Client: The target is a DUF982 domain-containing protein from Hyphomicrobiales, possibly just one domain of it: MGRFLPLTIRFARGGTMVVSSIADAKKALGGAWKNKDAPAYLKAARLVEDAANGICRPAIAFAAFKKAAAEQGLLEPSGPSAALSMFDQLWSRDRKGPLR

My starting design is a 78-residue minibinder: SLMRLRRIARKMRRFAARVSGAAARFLRMVESWLREIDSEERRREIEQTMREFKERFIARLPSEEHKREARRILRELD

Computed backbone of the complex, before any changes:
């Protein structure tokens, strides 16, 4: 699924999204944020777009996204639940046998 | 340490590849997360995720032989 340990974003109007990639972050930035004029939001939006275009390192953009979400209280507390939900989903679609 | 977690994840991925493609794919993502670490908080989150994965994965293995092998590899997480 994604390159990064997943984040769970709870938008201001109650919707949630799991974010584990730059593409996920770009989609999440279009959601219901509390303040789209906040400096951290604007920086995250710029860096995420740059990373999508190969200009900014993905890790830097993802960290800026996480900071922006945390500053607006949109970041659910850390824990393994989002990542383990991904495992459970993979298992339910499981292809038995070697991956090689 | 980070190197310890990477070693454990690699060993478990290789084991998982013999028994479950889903588990192997998940553990390849864990290895990617360990490469993209940006803080001690992220390392702790990944380590906790590996501990909870251990319990879920072992419970799903089809034989006691597989369960014993998985427990041996993952003993260092405890």
């Amino acid at each position: 699924m994604g390159r990064f340990l997943p984040l769970t974003i709870r938008f201001a109007r109650g919707g949630t999204m799991v974010v584990s990639s730059i593409a996920d972050a770009k989609k999440a930035l279009g959601g219901a944020w509390k303040n789209k004029d906040a400096p951290a939001y604007l920086k995250a939006a710029r860096l995420v777009e740059d990373a999508a275009n190969g200009i900014c390192r993905p890790a830097i953009a993802f960290a800026a996204f996480k900071k922006a979400a945390a500053e607006q209280g949109l970041l659910e507390p850390s824990g393994p639940s989002a990542a383990l939900s991904m495992f459970d989903q993979l298992w339910s679609r499981d292809r038995k046998g070697p991956l090689r | 340490s980070l190197m310890r977690l990477r070693r454990i994840a690699r060993k478990m991925r290789r084991f998982a590849a013999r028994v479950s493609g889903a588990a192997a794919r998940f553990l390849r993502m864990v290895e990617s997360w360990l490469r993209e670490i940006d803080s001690e908080e992220r390392r702790r989150e990944i380590e906790q995720t590996m501990r909870e994965f251990k319990e879920r994965f072992i419970a799903r293995l089809p034989s006691e032989e597989h369960k014993r092998e998985a427990r041996r590899i993952l003993r260092e997480l405890d």

Where does it sit?

Consultant: Its second and third helices cover the target's loop around Leu5 and a helical stretch from Pro80 to Asp94, including Phe87 and Trp91. Every structure and outcome here is a model's prediction, untested by experiment. The starting design is our first reference.

Client: Does R42M reduce the binder's affinity?

Consultant: No, predicted affinity seems steady, so the reference stays. The binder's Arg42 packs against target Leu5 and hydrogen-bonds to its backbone, but lies near the like-charged Lys66. Methionine removes that charge yet only grazes Leu5, so the effects may cancel.

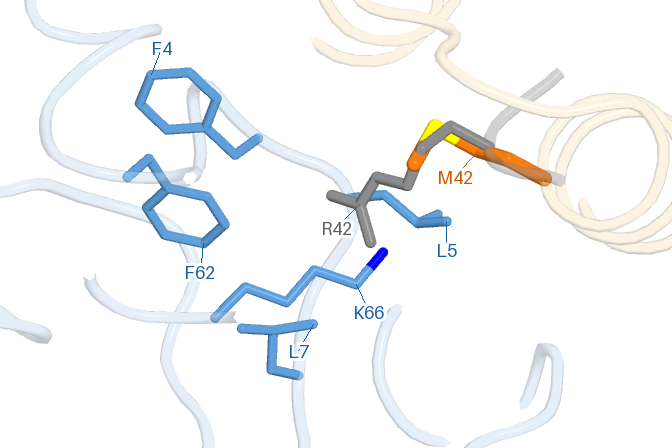
R42M near target Leu5 and Lys66, with the old side chain gray, the new one orange and target residues blue. Only one of the repeated predictions is pictured each time, with dashes for its possible hydrogen bonds; the text goes by what most predictions agree on, which may be fewer bonds.

Client: True or false: G21L would outperform the reference.

Consultant: False, the two are predicted to tie. Glycine and leucine alike only brush target Asp94 from the binder's second helix, so the extra bulk finds no use.

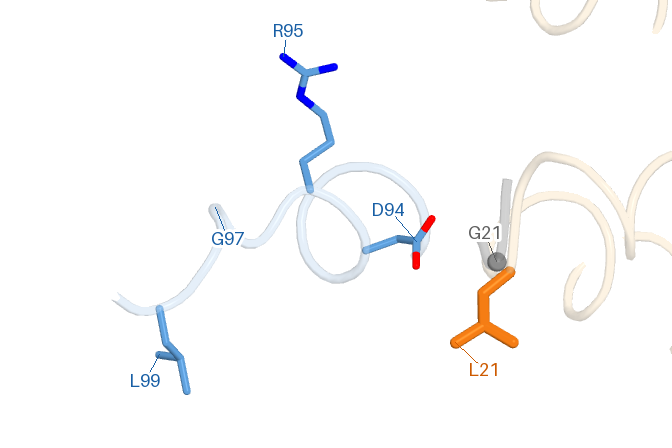
G21L near target Asp94 and Arg95.

Client: Say we engineer in R14K+E36S. Gain, loss, or no real change?

Consultant: A predicted loss, with no reliable binding pose. The binder's Arg14 has no lasting target contact, whereas Glu36 rests against target Arg3 and Phe4. Shortening Glu36 may remove that support, but the two changes can't be separated.

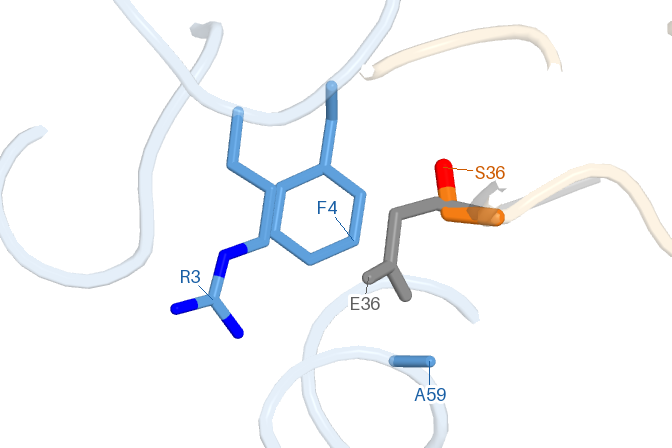
E36S near target Arg3 and Phe4, with the mutant laid onto the reference's pose.

Client: Before I order A22Y+S32Y, does it hurt binding?

Consultant: Yes, predicted binding suffers, and the pose becomes uncertain. The binder's Ala22 nestles against target Leu90, Trp91 and Asp94, while Ser32 hydrogen-bonds to the backbone of target Arg3. Either tyrosine could be too bulky.

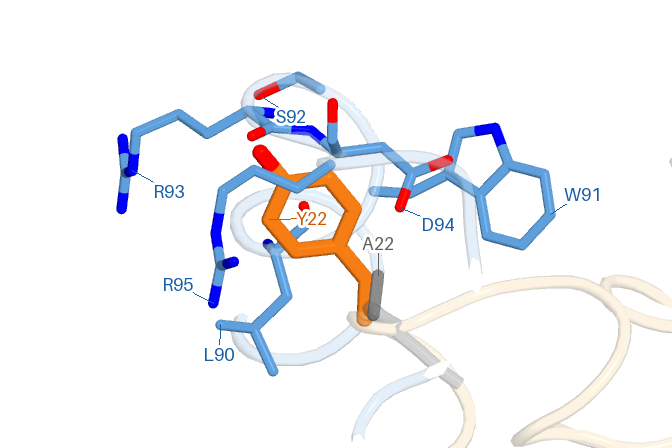
A22Y near target Leu90, Trp91 and Asp94, with the mutant laid onto the reference's pose.

Client: Can A22E out-bind the reference?

Consultant: No, it is predicted to fall short, again without a dependable pose. Glutamate would put a longer, charged side chain beside the target's hydrophobic Leu90 and Trp91 and acidic Asp94, probably a poor match for all of them.

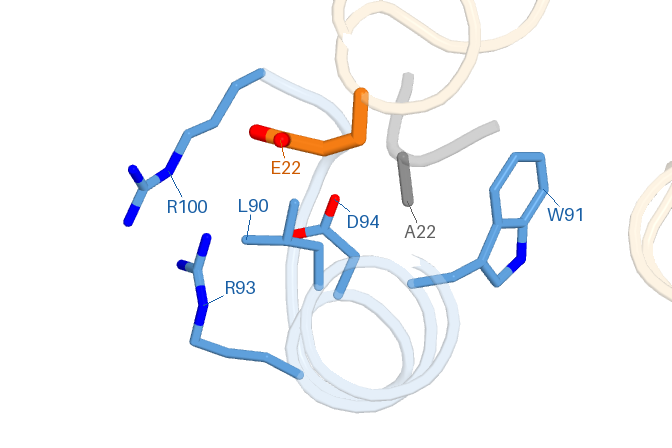
A22E near target Leu90, Trp91 and Asp94.

Client: Does T49I+E52M reduce affinity?

Consultant: No, predicted affinity increases, and this mutant becomes the reference. On the binder's third helix, Ile49 keeps threonine's contact with target Pro80 and adds Ala83. Met52 covers Pro80 and Leu84 as glutamate does, without the charge. Nonpolar side chains plausibly suit this nonpolar patch, though the credit belongs to the pair.

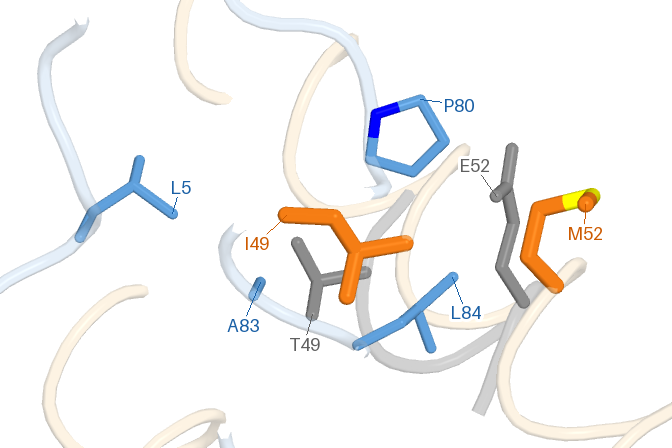
T49I+E52M near target Pro80, Ala83 and Leu84.

Client: True or false: E45Y would outperform the new reference.

Consultant: False, a tie is predicted. The binder's Glu45 only skims the target, whereas tyrosine packs against Leu5, Ser78 and Gly79 and hydrogen-bonds to the Gly79 backbone. However, binder Trp33 loses target Pro6 and binder Arg42 loses its hydrogen bond to Leu5, perhaps offsetting the gain.

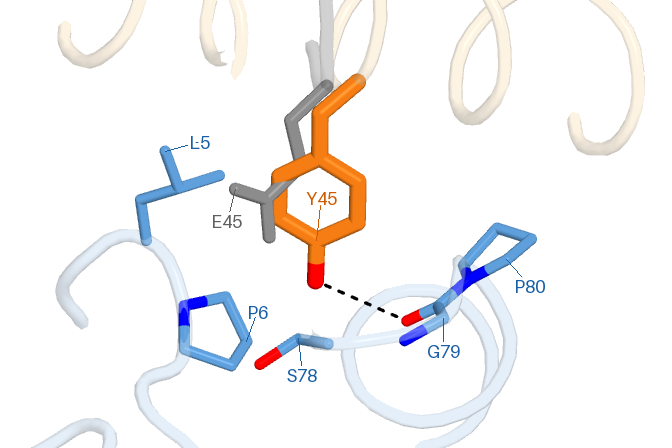
E45Y near target Leu5, Ser78 and Gly79.

Client: Say we make E45W+R60L. Gain, loss, or no real change?

Consultant: A large predicted loss. The binder's Trp45 reaches target Ser78, Gly79 and Pro80, and Leu60 meets Phe87 and Trp91. But Arg60's salt bridge to target Asp88 disappears, as does binder Phe57's contact with Trp91. The bridge is a plausible cause, though tryptophan may share the blame.

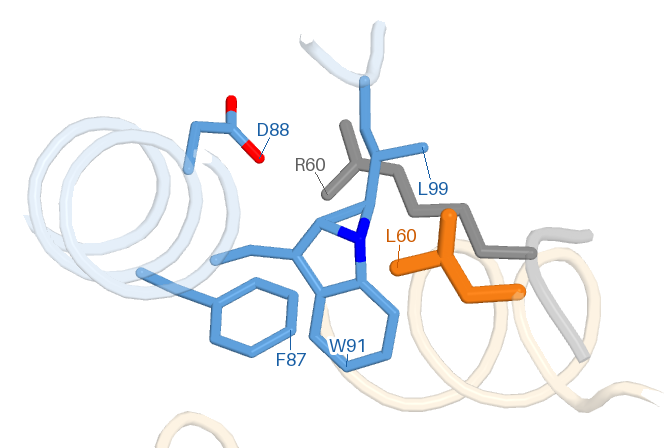
R60L near target Phe87, Asp88 and Trp91.

Client: Before F26L goes on the order sheet, does it hurt binding?

Consultant: Yes, predicted binding suffers badly. The binder's Phe26, in the second helix, lies against target Ala83 and Phe87. Leucine keeps Phe87 but trades Ala83 for Leu90, and binder Trp33 also loses Ala83. The flat aromatic ring seems to fit in a way a branched chain cannot.

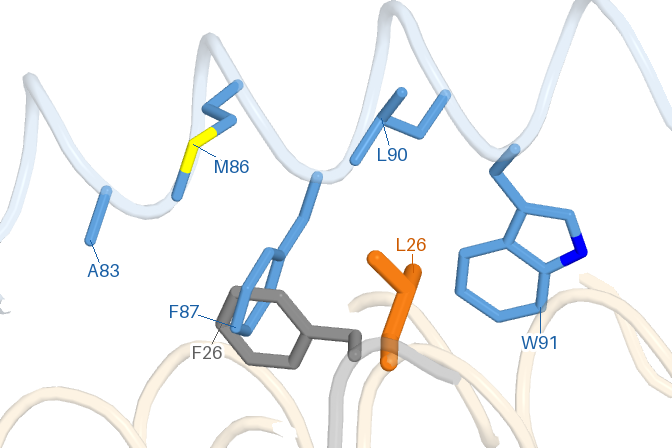
F26L near target Ala83, Phe87 and Leu90.

Client: Can E45L out-bind the reference?

Consultant: Yes, it is predicted to, and it becomes the reference. Where glutamate makes only glancing contact, the binder's Leu45 packs against target Leu5, Ser78, Gly79 and Pro80. A medium-sized hydrophobe seems to span Leu5 and Pro80, which neither aromatic replacement does. The gain comes despite binder Arg56 losing its salt bridge to target Asp88.

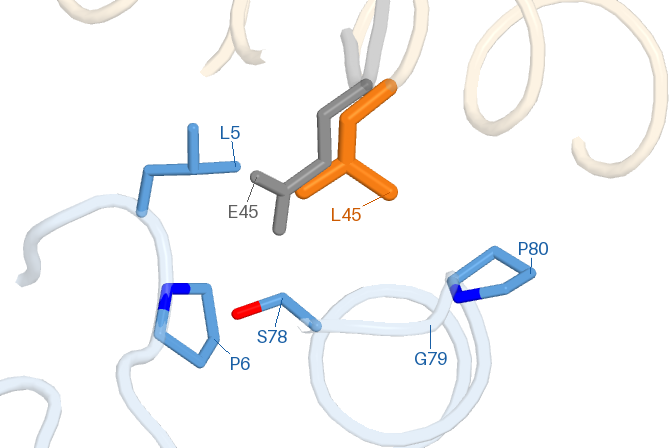
E45L near target Leu5, Ser78, Gly79 and Pro80.

Client: Does A23D reduce affinity?

Consultant: Yes, predicted affinity drops sharply. The binder's Ala23 lightly touches target Phe87; aspartate instead grazes Trp91. Binder Ser20 loses Trp91, and Ala22 loses its packing and backbone hydrogen bond with target Asp94. A charge beside those aromatic rings probably unsettles this end of the interface.

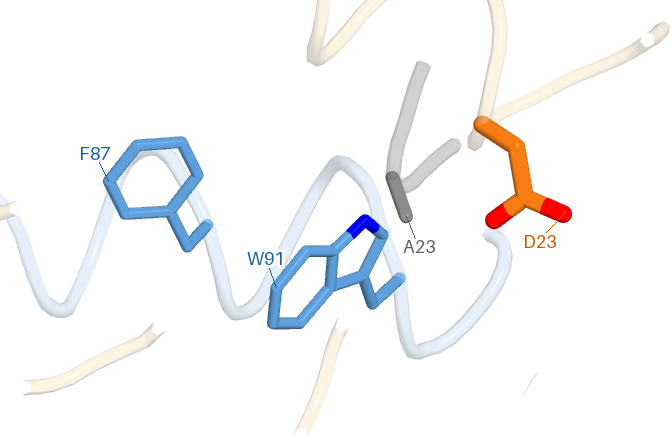
A23D near target Phe87 and Trp91.

Client: True or false: S20K would outperform the reference.

Consultant: False, they are expected to tie. In the binder loop before the second helix, lysine keeps serine's contact with target Trp91 and adds packing and a hydrogen bond to the backbone of Asp94. Binder Ala22 loses Trp91, though, so this may be an even trade.

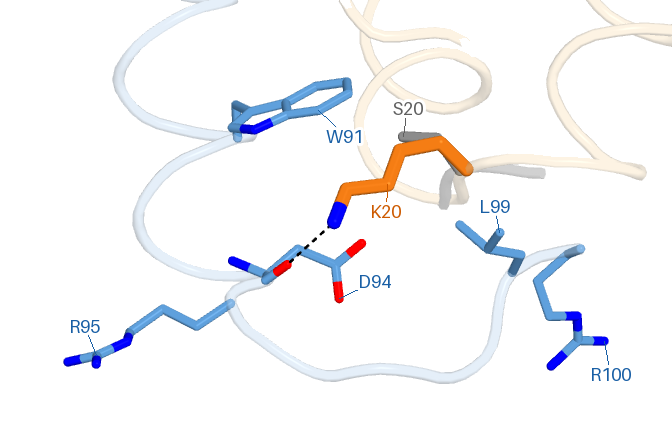
S20K near target Trp91 and Asp94.

Client: Say we introduce A23V. Gain, loss, or no real change?

Consultant: A large predicted loss. Valine makes more contact than alanine, pressing on target Phe87 and Trp91, but binder Ala22 loses Trp91 and Arg25 loses a salt bridge to target Asp94. Together with aspartate, this suggests little room here, whatever the polarity.

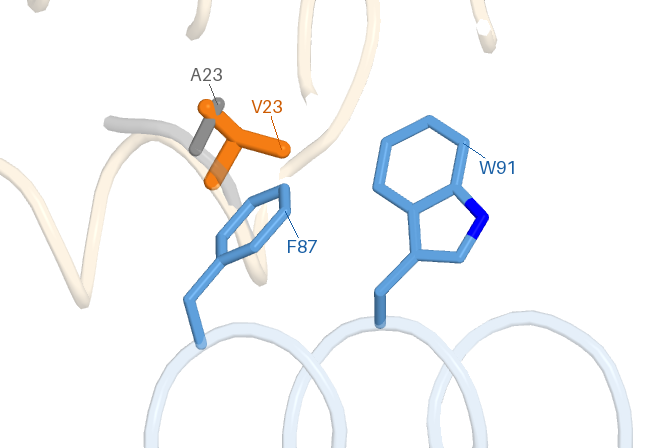
A23V near target Phe87 and Trp91.

Client: Before I order F26Y, does it hurt binding?

Consultant: No, it is essentially neutral in the predictions. Tyrosine keeps target Ala83 and Phe87, adds Met86 and Leu90, and hydrogen-bonds to the Ala83 backbone, while binder Ala22 lets go of target Asp94. Keeping the ring appears to preserve the fit without improving it.

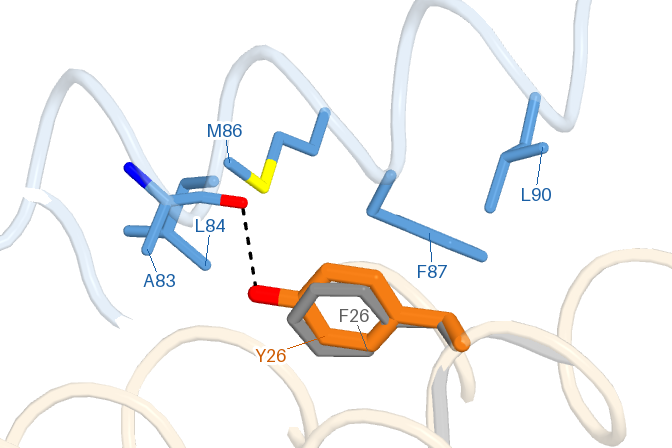
F26Y near target Ala83, Met86, Phe87 and Leu90.

Client: Can A22L out-bind the reference?

Consultant: No, it is predicted to fall far short. Leucine still touches target Leu90 and Asp94, but loses Trp91 and the backbone hydrogen bond to Asp94. Binder Arg25's salt bridge goes too. Since glutamate also fares worse, size looks like the shared problem.

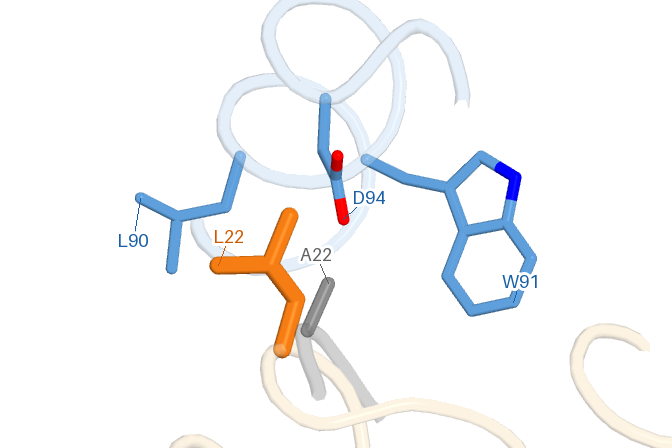
A22L near target Leu90, Trp91 and Asp94.

Client: Does R42M reduce affinity on the current reference?

Consultant: No, predicted affinity increases, and this becomes the reference. The binder gives up arginine's hydrogen bonds to target Leu5 and Ser78, but sheds the like charge near Lys66, and Arg56 regains its bridge to target Asp88. This time Met42 packs properly against Leu5. The nearby Leu45 and Ile49 may help seat it, which would explain the earlier tie.

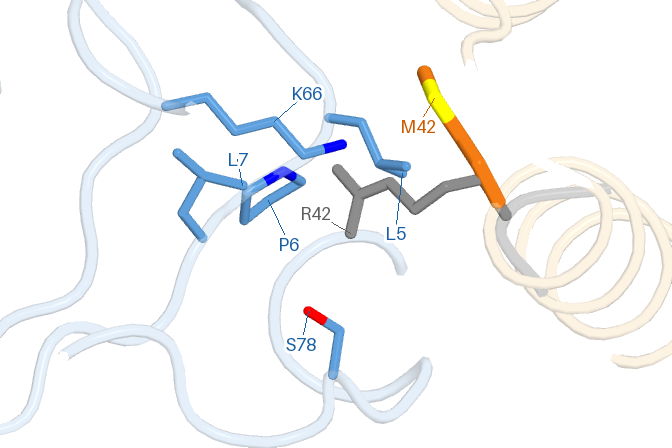
R42M near target Leu5, Lys66 and Ser78.

Client: True or false: F53E would outperform the reference.

Consultant: False, it is predicted to underperform badly, with no trustworthy pose. The binder's Phe53 packs from the third helix against target Phe87. Glutamate replaces that ring with a charge, which is probably costly to bury.

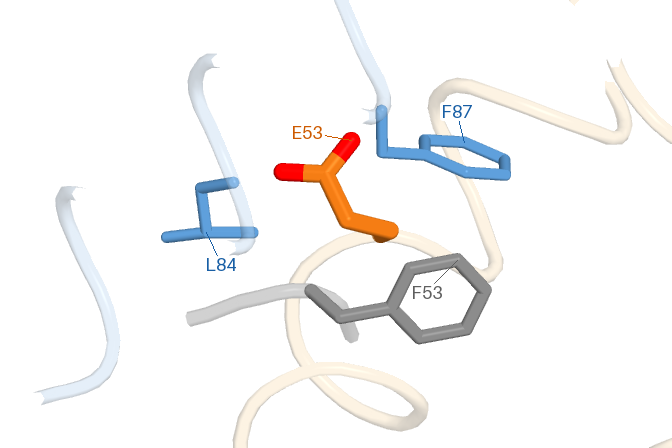
F53E near target Leu84 and Phe87.

Client: Say we make F26V. Gain, loss, or no real change?

Consultant: A predicted loss. Like leucine, valine touches target Phe87 and Leu90 but misses Ala83. Binder Ser20 also loses Trp91, and Ala22 loses Leu90 and its hydrogen bond to Asp94. Again, the ring seems to matter.

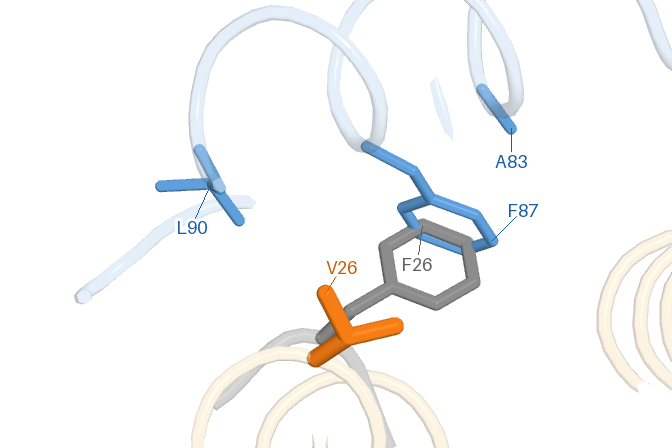
F26V near target Ala83, Phe87 and Leu90.

Client: Before I order G21A+P62A, does it hurt binding?

Consultant: No, it is predicted to be about neutral, so the reference stays. The binder's Ala21 only brushes target Asp94, as glycine does, and loop position 62 has no lasting target contact either way. Binder Arg25 loses its bridge to Asp94 with no evident penalty.

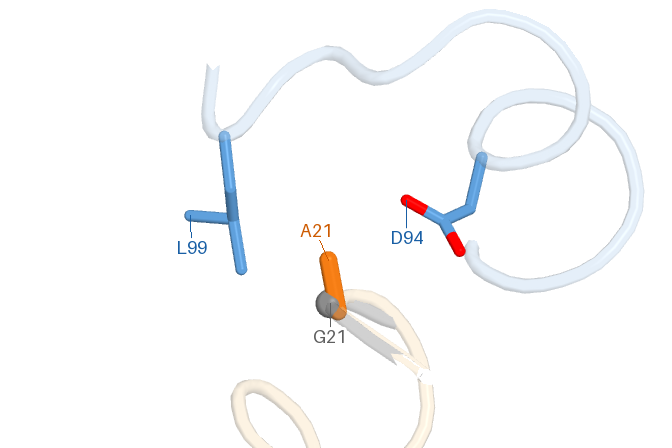
G21A near target Asp94 and Leu99.

Client: Which design comes out best overall?

Consultant: The one carrying R42M+E45L+T49I+E52M, predicted to bind far better than the start, with a confidently modelled interface: SLMRLRRIARKMRRFAARVSGAAARFLRMVESWLREIDSEEMRRLIEQIMRMFKERFIARLPSEEHKREARRILRELD

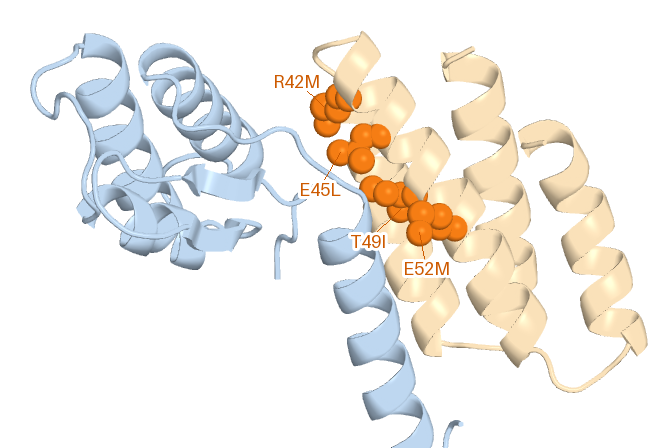
The final complex, with the target pale blue, the binder pale orange and side chains that differ from the start as orange spheres.

Client: So what does this target want from a binder?

Consultant: The predictions favor medium-sized hydrophobic side chains along the binder's third helix: Met42 and Leu45 over target Leu5, and the pair Ile49 and Met52 around Pro80. They favor aromatic rings at binder positions 26 and 53 against target Phe87, and small alanines at 22 and 23, near Trp91. The best design also keeps Trp33 on the target's Phe4 to Pro6, and salt bridges from Arg56 and Arg60 to target Asp88, Arg25 to Asp94 and Asp38 to Lys66, though no mutant isolates their worth. Binder positions 20 and 21 look tolerant. The predictions argue against bulk or charge at 22 and 23, losing the ring at 26, and an acid at 53. Extra contacts alone are not enough, especially when they displace a neighbor's.